Substitutions in an antibody Fv against a bacterial helix-turn-helix regulator

The target was a helix-turn-helix transcriptional regulator from Eubacteriales, possibly just one domain of the protein. The site was a largely helical surface with nonpolar side chains flanked by charged ones.

Target sequence: MNVTYKKLWKLLIDKQITAADIRRATELSSCTMSKLRHDEPVSITVLLKVAAVLDCDISDMCEFEKSSVDR

Starting Fv: VH: QVQLVQSGAEVKKPGSSVKVSCKASGGPIYYYPVSWVRQAPGQGLEWMGGILAHLGKTNYAQKFQGRVTITADESTSTAYMELSSLRSEDTAVYYCARSKIIFLPPSGGAASTMSIWGQGTTVTVSS VL: QSALTQPASVSASPGQSITISCTGTSSDIGGSAAVSWYQQHPGKAPKLLIFDVSKRPSGVSHRFSGSKSGNTASLTISGLQAEDEADYYCSSSASLTNAVFGTGTKVTVL

In silico complex, binder last:
């Protein structure tokens, strides 16, 4: 199981919110923002902070994908 | 849907304190700006203060500075407002509100807009 | 700090349009700030009607519209109906943990 944040980035476009806006309103680190951009796992707390900024549910920002690279 | 449920009405004597609770159901409160607003009988809305608990940010209207304390508890999804040294003019309905965040181009700042309101708590201060 | 200035009352007949003004300064309404409008019926909590100057939340009638020019924001109610009889407050916010309300306007439907 892998996580993807494609929903998050589409939602930002729809709401006209930038990644910089998210960082300012949450005080998330550049490392954490990089994880979101590269579909790397982050804590539920990070997702709660971003969901509050976007006024959405966690399910609006991410989903799980079956891993095709897991051998 | 998120709902805010406030604690019940209170009758207080002058000089005492009151602590009103505001519990969120259907969603968290700790990660959202939360404001406290009061309304004296026949009067308008008056902003008292606000909190963004996960960032440790709290601000109070100058009129209430030194008498009001606003806190939040992540584990119970509850915000609190405590007003001390009560006077008869503090008789009012006290509302909590959870805000949505509004971004302010081009400055890059952010503001809060009170989108979800509690039902209000009547506090009566009388001898 | 200082309340935003609104007219104390406005009245009109059903079907007419009214506009409620909300006047502040260059440091609030006229500056980089979010402007919102709230409707309050007697004995009820306020309800968000307009946010970010002109945007409507889901479920709010298109009869309500907002705008601003200079230091004045405006709420317009078109096609006035009996249920629009309420108190209306503007508000301005420039940070995550601050807001200021207008003095309030009572709308009477004749």
């Amino acid at each position: 199981m892998n996580v993807t944040y494609k929903k998050l980035w589409k939602l930002l476009i729809d709401k006209q919110i930038t990644a910089a806006d998210i960082r300012r309103a949450t005080e998330l680190s550049s490392c954490t923002m990089s994880k979101l951009r590269h579909d790397e796992p982050v804590s539920i707390t990070v997702l709660l902070k971003v969901a509050a900024v976007l006024d959405c549910d966690i399910s609006d920002m991410c989903e799980f994908e079956k891993s095709s690279v897991d051998r | 849907q998120v709902q805010l449920v406030q604690s019940g009405a209170e009758v207080k004597k002058p000089g005492s304190s009151v602590k009103v609770s505001c519990k969120a159901s259907g969603g968290p409160i700790y990660y959202y700006p939360v404001s406290w607003v009061r309304q004296a009988p026949g009067q308008g809305l008056e902003w008292m203060g606000g909190i963004l608990a996960h960032l440790g940010k709290t601000n109070y209207a100058q009129k209430f500075q030194g008498r009001v304390t606003i806190t939040a508890d992540e584990s119970t999804s509850t915000a609190y407002m405590e007003l001390s040294s009560l006077r008869s003019e503090d008789t009012a309905v006290y509302y909590c509100a959870r805000s949505k965040i509004i971004f302010l181009p081009p400055s890059g700042g952010a503001a809060s807009t009170m989108s979800i309101w509690g039902q209000g708590t009547t506090v009566t201060v009388s001898s | 700090q200082s309340a935003l200035t609104q007219p104390a009352s406005v009245s009109a007949s059903p079907g007419q349009s009214i506009t409620i003004s909300c006047t502040g300064t260059s440091s609030d309404i006229g500056g980089s700030a979010a402007v919102s409008w709230y409707q309050q019926h007697p004995g009820k909590a306020p309800k968000l009607l307009i946010f970010d100057v002109s945007k409507r939340p889901s479920g709010v009638s298109h009869r309500f519209s907002g705008s601003k020019s200079g230091n004045t924001a405006s709420l317009t109610i078109s096609g006035l109906q009996a249920e629009d009889e309420a108190d209306y407050y503007c508000s301005s916010s420039a940070s995550l943990t601050n807001a200021v309300f207008g003095t309030g306007t009572k709308v009477t439907v004749l």

Numbering runs sequentially along each chain, without an antibody numbering scheme, and residues marked heavy or light are the binder's. All structures and binding outcomes here were computed, and none was measured. Each round changed the reference, meaning the best design up to that point.

At the start, heavy Tyr31, Tyr32 and His54 lay along the target helix running from Thr45 to Val53. Heavy Ile101 and Phe103 of CDR-H3 met the target's Val53, while heavy Lys57 and Arg98 paired with its Glu27 and Asp55.

Round 1. Against the reference, heavy Tyr31 to Val likely tied on predicted binding. The tyrosine, in CDR-H1, had rested on the target's Thr45, Leu48 and Lys49, whereas valine met Ile17, Asp21 and Ala25. The binder had docked differently, so the tie did not show that valine could do the tyrosine's job. Tyr31 stayed.

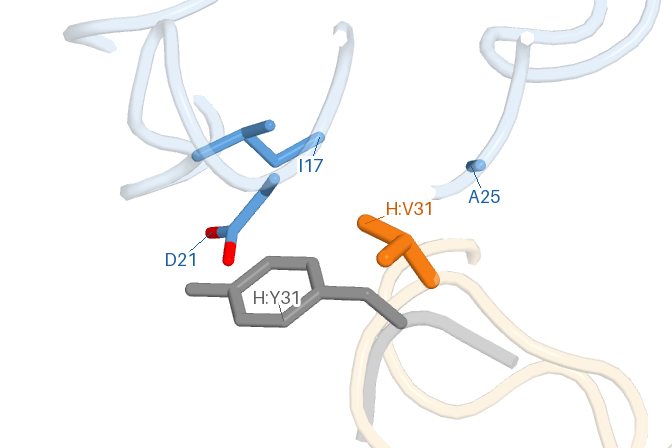
Heavy Tyr31 to Val near target Ile17, Asp21 and Ala25, with the old binder laid onto the new pose, the old side chain gray, the new one orange and target residues blue. Dashes in these pictures mark polar contacts in a single prediction; only those that persist from model to model count as bonds in the text.

Round 2. With heavy Tyr32 to Ile, the binder was predicted to bind far worse. This CDR-H1 tyrosine had covered the target's Ala52, and the variant could not be docked with confidence. A short, branched side chain may have been a poor substitute for a flat ring.

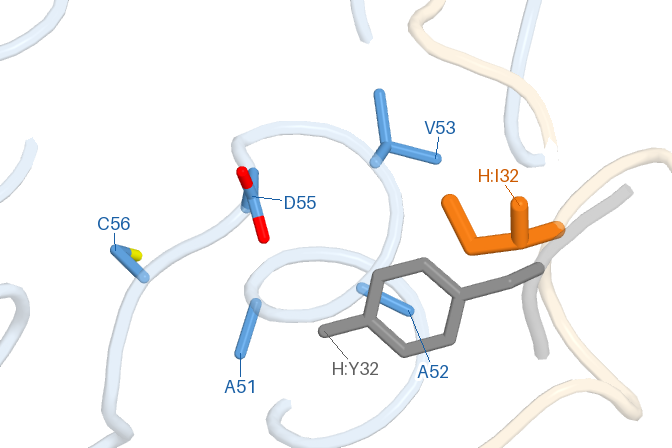
Heavy Tyr32 to Ile, with target Ala52, Val53 and Asp55.

Round 3. Predicted binding after heavy Tyr32 to Arg was reduced. Arginine still touched the target's Ala52, hydrogen-bonded to its backbone and formed a salt bridge with Asp55. Elsewhere, heavy Leu55 picked up target Thr26 and heavy Tyr31 let go of Thr45. The new polar bonds apparently did not repay the loss of the ring, and Tyr32 was kept.

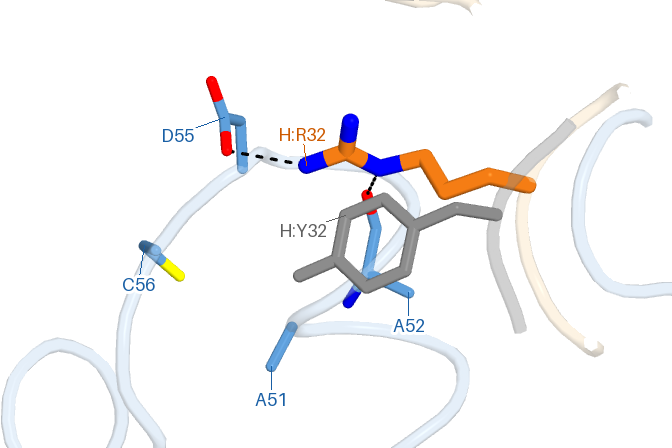
Heavy Tyr32 to Arg, with target Ala52 and Asp55.

Round 4. Heavy Tyr32 to Met came out as strongly affinity-reducing in the prediction. No reliable docking replaced the tyrosine's contact with target Ala52. Methionine is flexible as well as nonpolar, which suggested that the position needed tyrosine's shape and that greasiness alone was insufficient.

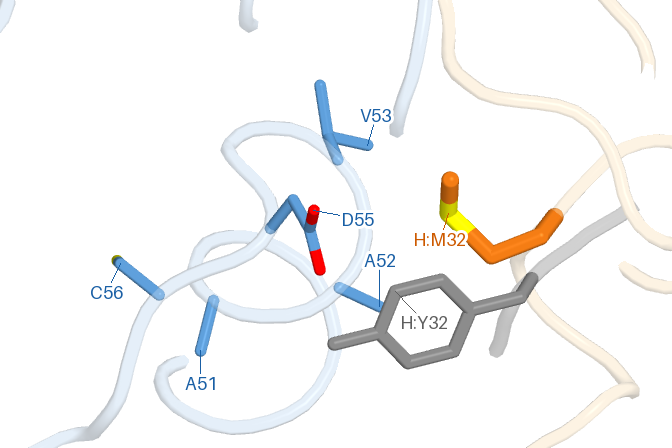
Heavy Tyr32 to Met, with target Ala52, Val53 and Asp55.

Round 5. Predicted affinity for the heavy Pro28 to Leu variant went up sharply. Proline had only grazed the target's Leu48 from CDR-H1, while leucine settled against it, although heavy Tyr31 lost touch with Thr45. The longer side chain probably buried more of that nonpolar surface, and removing proline may also have relaxed the loop. This became the reference.

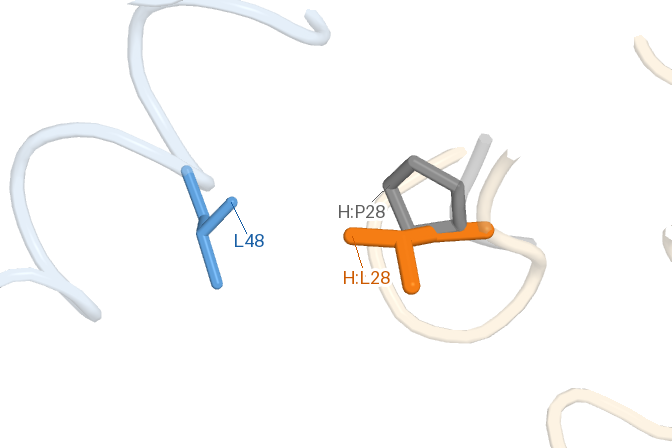
Heavy Pro28 to Leu, with target Leu48.

Round 6. Against the new reference, heavy Lys100 to Ser likely lost by a wide margin on predicted binding. In that reference, the CDR-H3 lysine formed a salt bridge with the target's Asp55. Serine has neither the charge nor the reach for that, and the variant's placement was uncertain. The bridge did not appear in every model containing Lys100, so it may have been only part of the explanation.

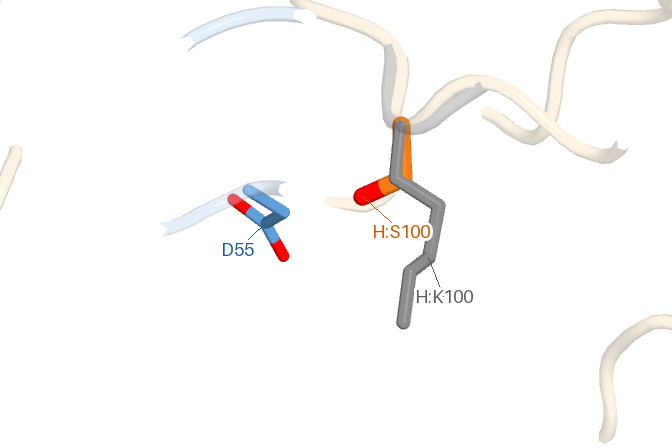
Heavy Lys100 to Ser near target Asp55, with the variant laid onto the earlier design's pose.

Round 7. With heavy Lys57 to Phe, the binder was expected to bind much worse. The CDR-H2 lysine had paired with the target's Glu27, and without it no dependable complex emerged. A nonpolar ring offers a carboxylate no countercharge, which plausibly explained the drop.

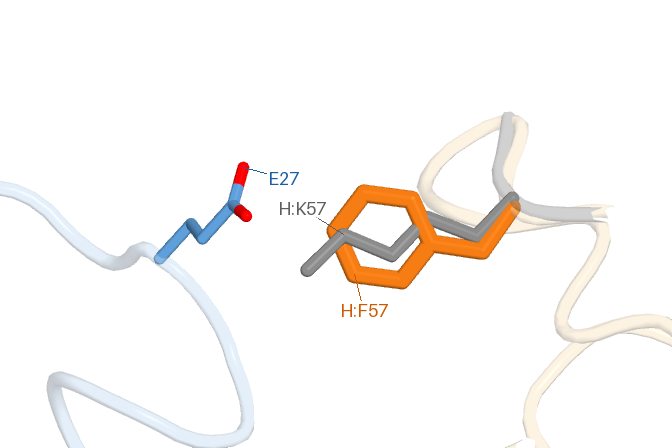
Heavy Lys57 to Phe near target Glu27, with the variant laid onto the earlier design's pose.

Round 8. Modelled binding after heavy His54 to Phe was reduced. Histidine, also in CDR-H2, had leaned on the target's Lys49, and phenylalanine kept that contact while adding Thr26. The contacts did not explain the loss, though a smaller, polar ring may have suited these polar neighbours better. His54 stayed.

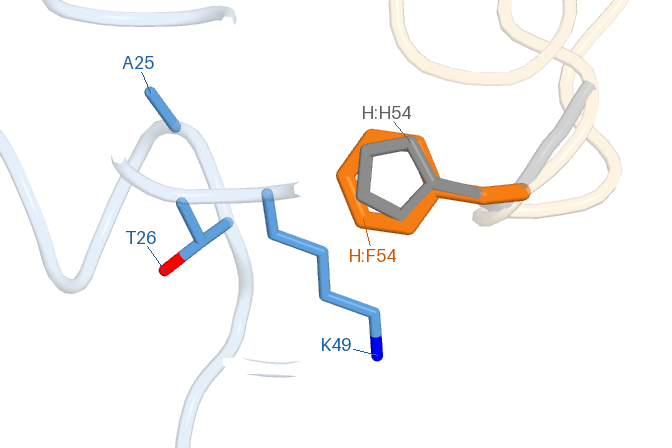
Heavy His54 to Phe, with target Thr26 and Lys49.

Round 9. Heavy Tyr32 to Arg, now alongside heavy Leu28, was predicted to be strongly affinity-reducing. As in round 3, arginine lay against the target's Ala52, bonded to its backbone and bridged to Asp55. The same attractive-looking contacts had now fallen short of tyrosine in both backgrounds.

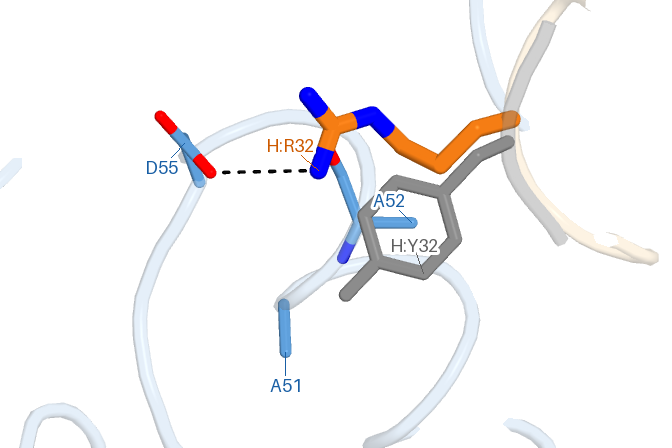
Heavy Tyr32 to Arg, with target Ala51, Ala52 and Asp55.

Round 10. Predicted affinity for the heavy Pro105 to Arg variant went up. The CDR-H3 proline had made no lasting contact, whereas arginine formed a salt bridge with the target's Asp21 and a hydrogen bond to the backbone of Gln16. These seemed to outweigh repulsion from the target's nearby Arg24. Unlike at heavy position 32, arginine displaced no established contact here. The substitution was carried forward.

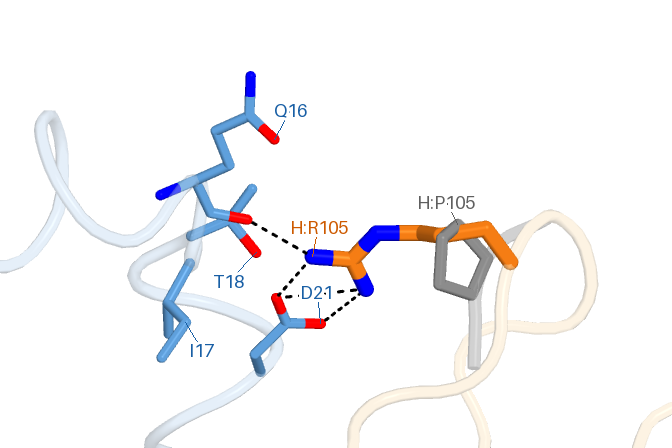
Heavy Pro105 to Arg, with target Gln16 and Asp21.

Round 11. Against that reference, heavy Leu55 to Arg likely tied on predicted binding. Leucine had rested on the target's Glu27 from CDR-H2. Arginine formed a salt bridge with it, touched Ala25 and hydrogen-bonded to the backbones of Arg24 and Ala25. Heavy His54 also gained target Thr26, and heavy Lys100 bridged to Asp55. However, heavy Lys57 lost its own bridge to Glu27, so the glutamate had seemingly just changed partners. Leu55 stayed.

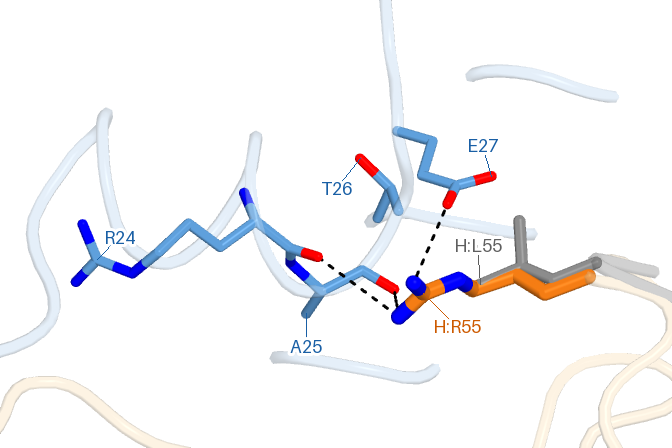
Heavy Leu55 to Arg, with target Arg24, Ala25 and Glu27.

Round 12. With heavy Leu55 to Tyr, the binder was predicted to bind far worse. Tyrosine kept the contact with target Glu27 and added Thr26, so no missing contact accounted for the result. Since leucine and the long but flexible arginine were both tolerated, a rigid ring may have been awkward to fit.

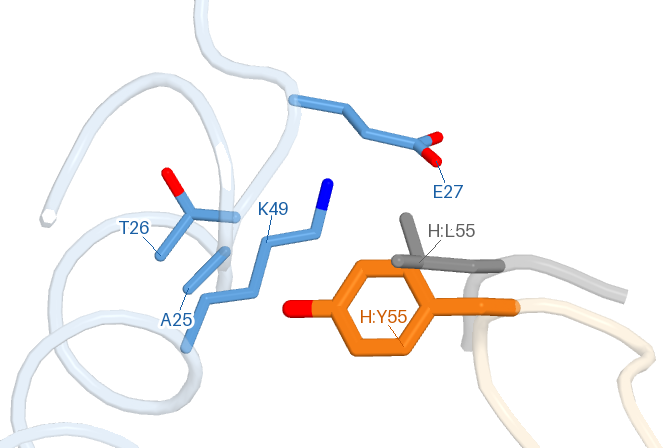
Heavy Leu55 to Tyr, with target Thr26 and Glu27.

Round 13. Predicted binding after heavy Ala110 to Ile was improved. Alanine, in CDR-H3, had not engaged the target consistently, but isoleucine reached its Arg24 and Ala25. The added bulk probably covered the alanine's methyl group and the aliphatic stem of the arginine. This design took over as the reference.

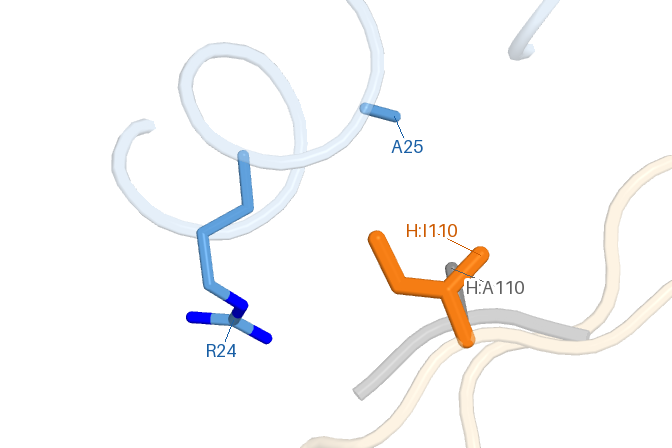
Heavy Ala110 to Ile, with target Arg24 and Ala25.

Round 14. Heavy Tyr31 to Asp was computed to be strongly affinity-reducing. Tyrosine had spanned the target's Thr45, Leu48 and Lys49, while aspartate touched only Leu48 and made no salt bridge with the lysine. A short, charged group beside a leucine was presumably a poor trade for the broad ring.

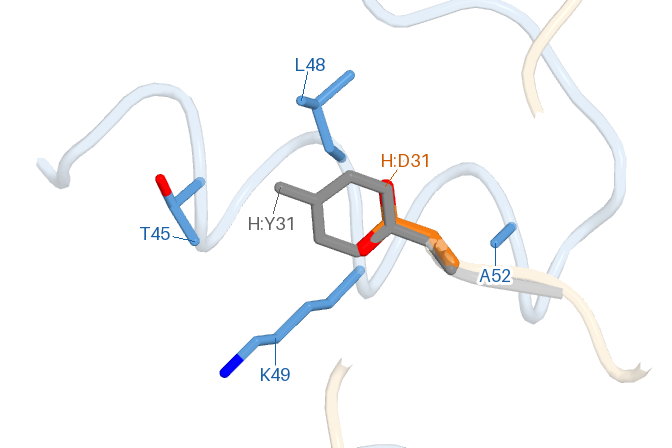
Heavy Tyr31 to Asp, with target Thr45, Leu48 and Lys49.

Round 15. Predicted affinity for the light Leu96 to Phe variant stayed about the same. The CDR-L3 leucine had just brushed the target's Ala25, and phenylalanine made fuller contact. Meanwhile heavy Arg98 lost its salt bridge with target Asp55, which may have offset any gain. The substitution was not kept.

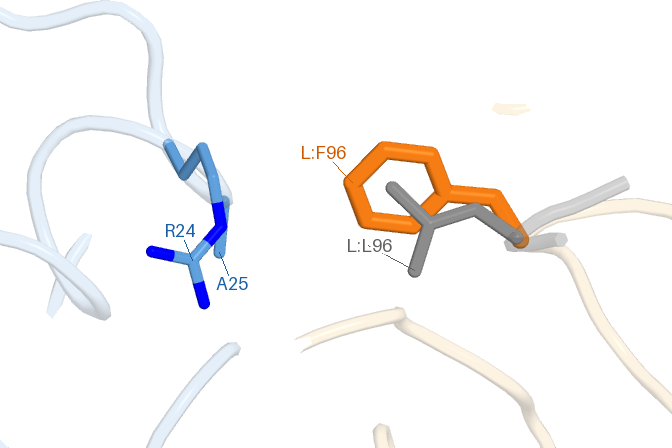
Light Leu96 to Phe, with target Arg24 and Ala25.

Round 16. Against the reference, heavy Phe103 to Tyr likely lost heavily on predicted binding. Phenylalanine had nestled among the target's Ile17, Asp21, Ala25 and Val53. Tyrosine retained Ile17 and Asp21 and hydrogen-bonded to the Val53 backbone, but no longer packed against Ala25 or Val53. Heavy Arg98 also lost its bridge to target Asp55. Accommodating the hydroxyl probably shifted the ring out of a snug, mostly nonpolar seat.

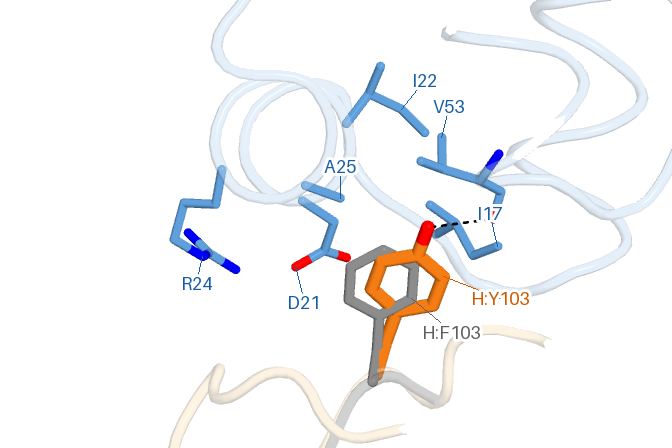
Heavy Phe103 to Tyr, with target Ile17, Asp21, Ala25 and Val53.

Round 17. With light Leu96 to Tyr, the binder was predicted to bind about equally well. Where leucine had skimmed the target's Ala25, tyrosine sat against it and hydrogen-bonded to the backbones of Arg24 and Ala25. Neither aromatic had helped, suggesting a tolerant position with little to gain, and Leu96 stayed.

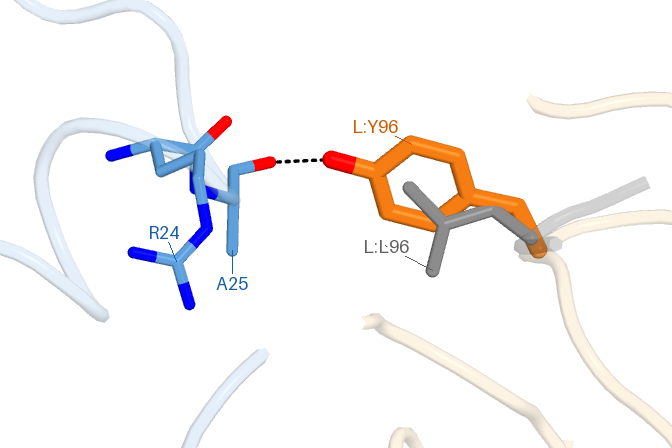
Light Leu96 to Tyr, with target Arg24 and Ala25.

The best design overall came from round 13 and carried heavy Pro28 to Leu, Pro105 to Arg and Ala110 to Ile. It was predicted to bind far better than the start, with a confidently modelled interface.

Final Fv: VH: QVQLVQSGAEVKKPGSSVKVSCKASGGLIYYYPVSWVRQAPGQGLEWMGGILAHLGKTNYAQKFQGRVTITADESTSTAYMELSSLRSEDTAVYYCARSKIIFLRPSGGIASTMSIWGQGTTVTVSS VL: QSALTQPASVSASPGQSITISCTGTSSDIGGSAAVSWYQQHPGKAPKLLIFDVSKRPSGVSHRFSGSKSGNTASLTISGLQAEDEADYYCSSSASLTNAVFGTGTKVTVL

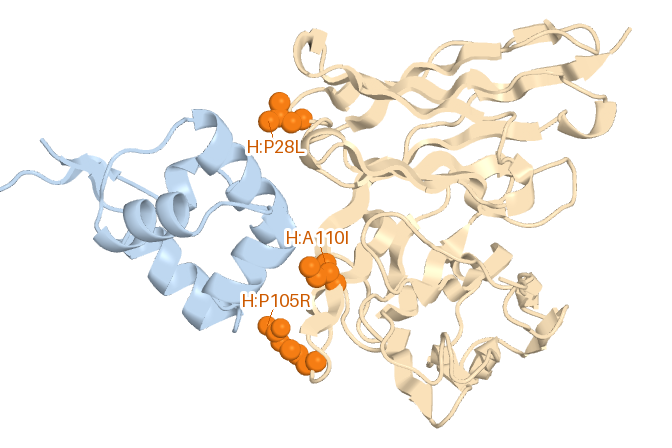
The whole final complex, with the target pale blue, the binder pale orange and the side chains that differ from the start as orange spheres.

For this target, the predictions favored a heavy-chain interface built on nonpolar packing. They preferred heavy Leu28 and Tyr31 on the target's Leu48, heavy Tyr32 over Ala52, heavy His54 beside Lys49, heavy Phe103 among Ile17, Ala25 and Val53, and heavy Ile110 on Arg24 and Ala25. Around these, they favored positive partners for the target's acids: heavy Lys57 for Glu27, heavy Arg105 for Asp21, and heavy Lys100 near Asp55, which the untested heavy Arg98 also engaged.

The predictions argued against a nonaromatic residue at heavy 32, aspartate at heavy 31, phenylalanine at heavy 54, tyrosine at heavy 55 or 103, and removing the charge at heavy 57 or 100. Every predicted gain came from giving a barely engaged position a side chain that reached the target, while replacing an established contact at best broke even.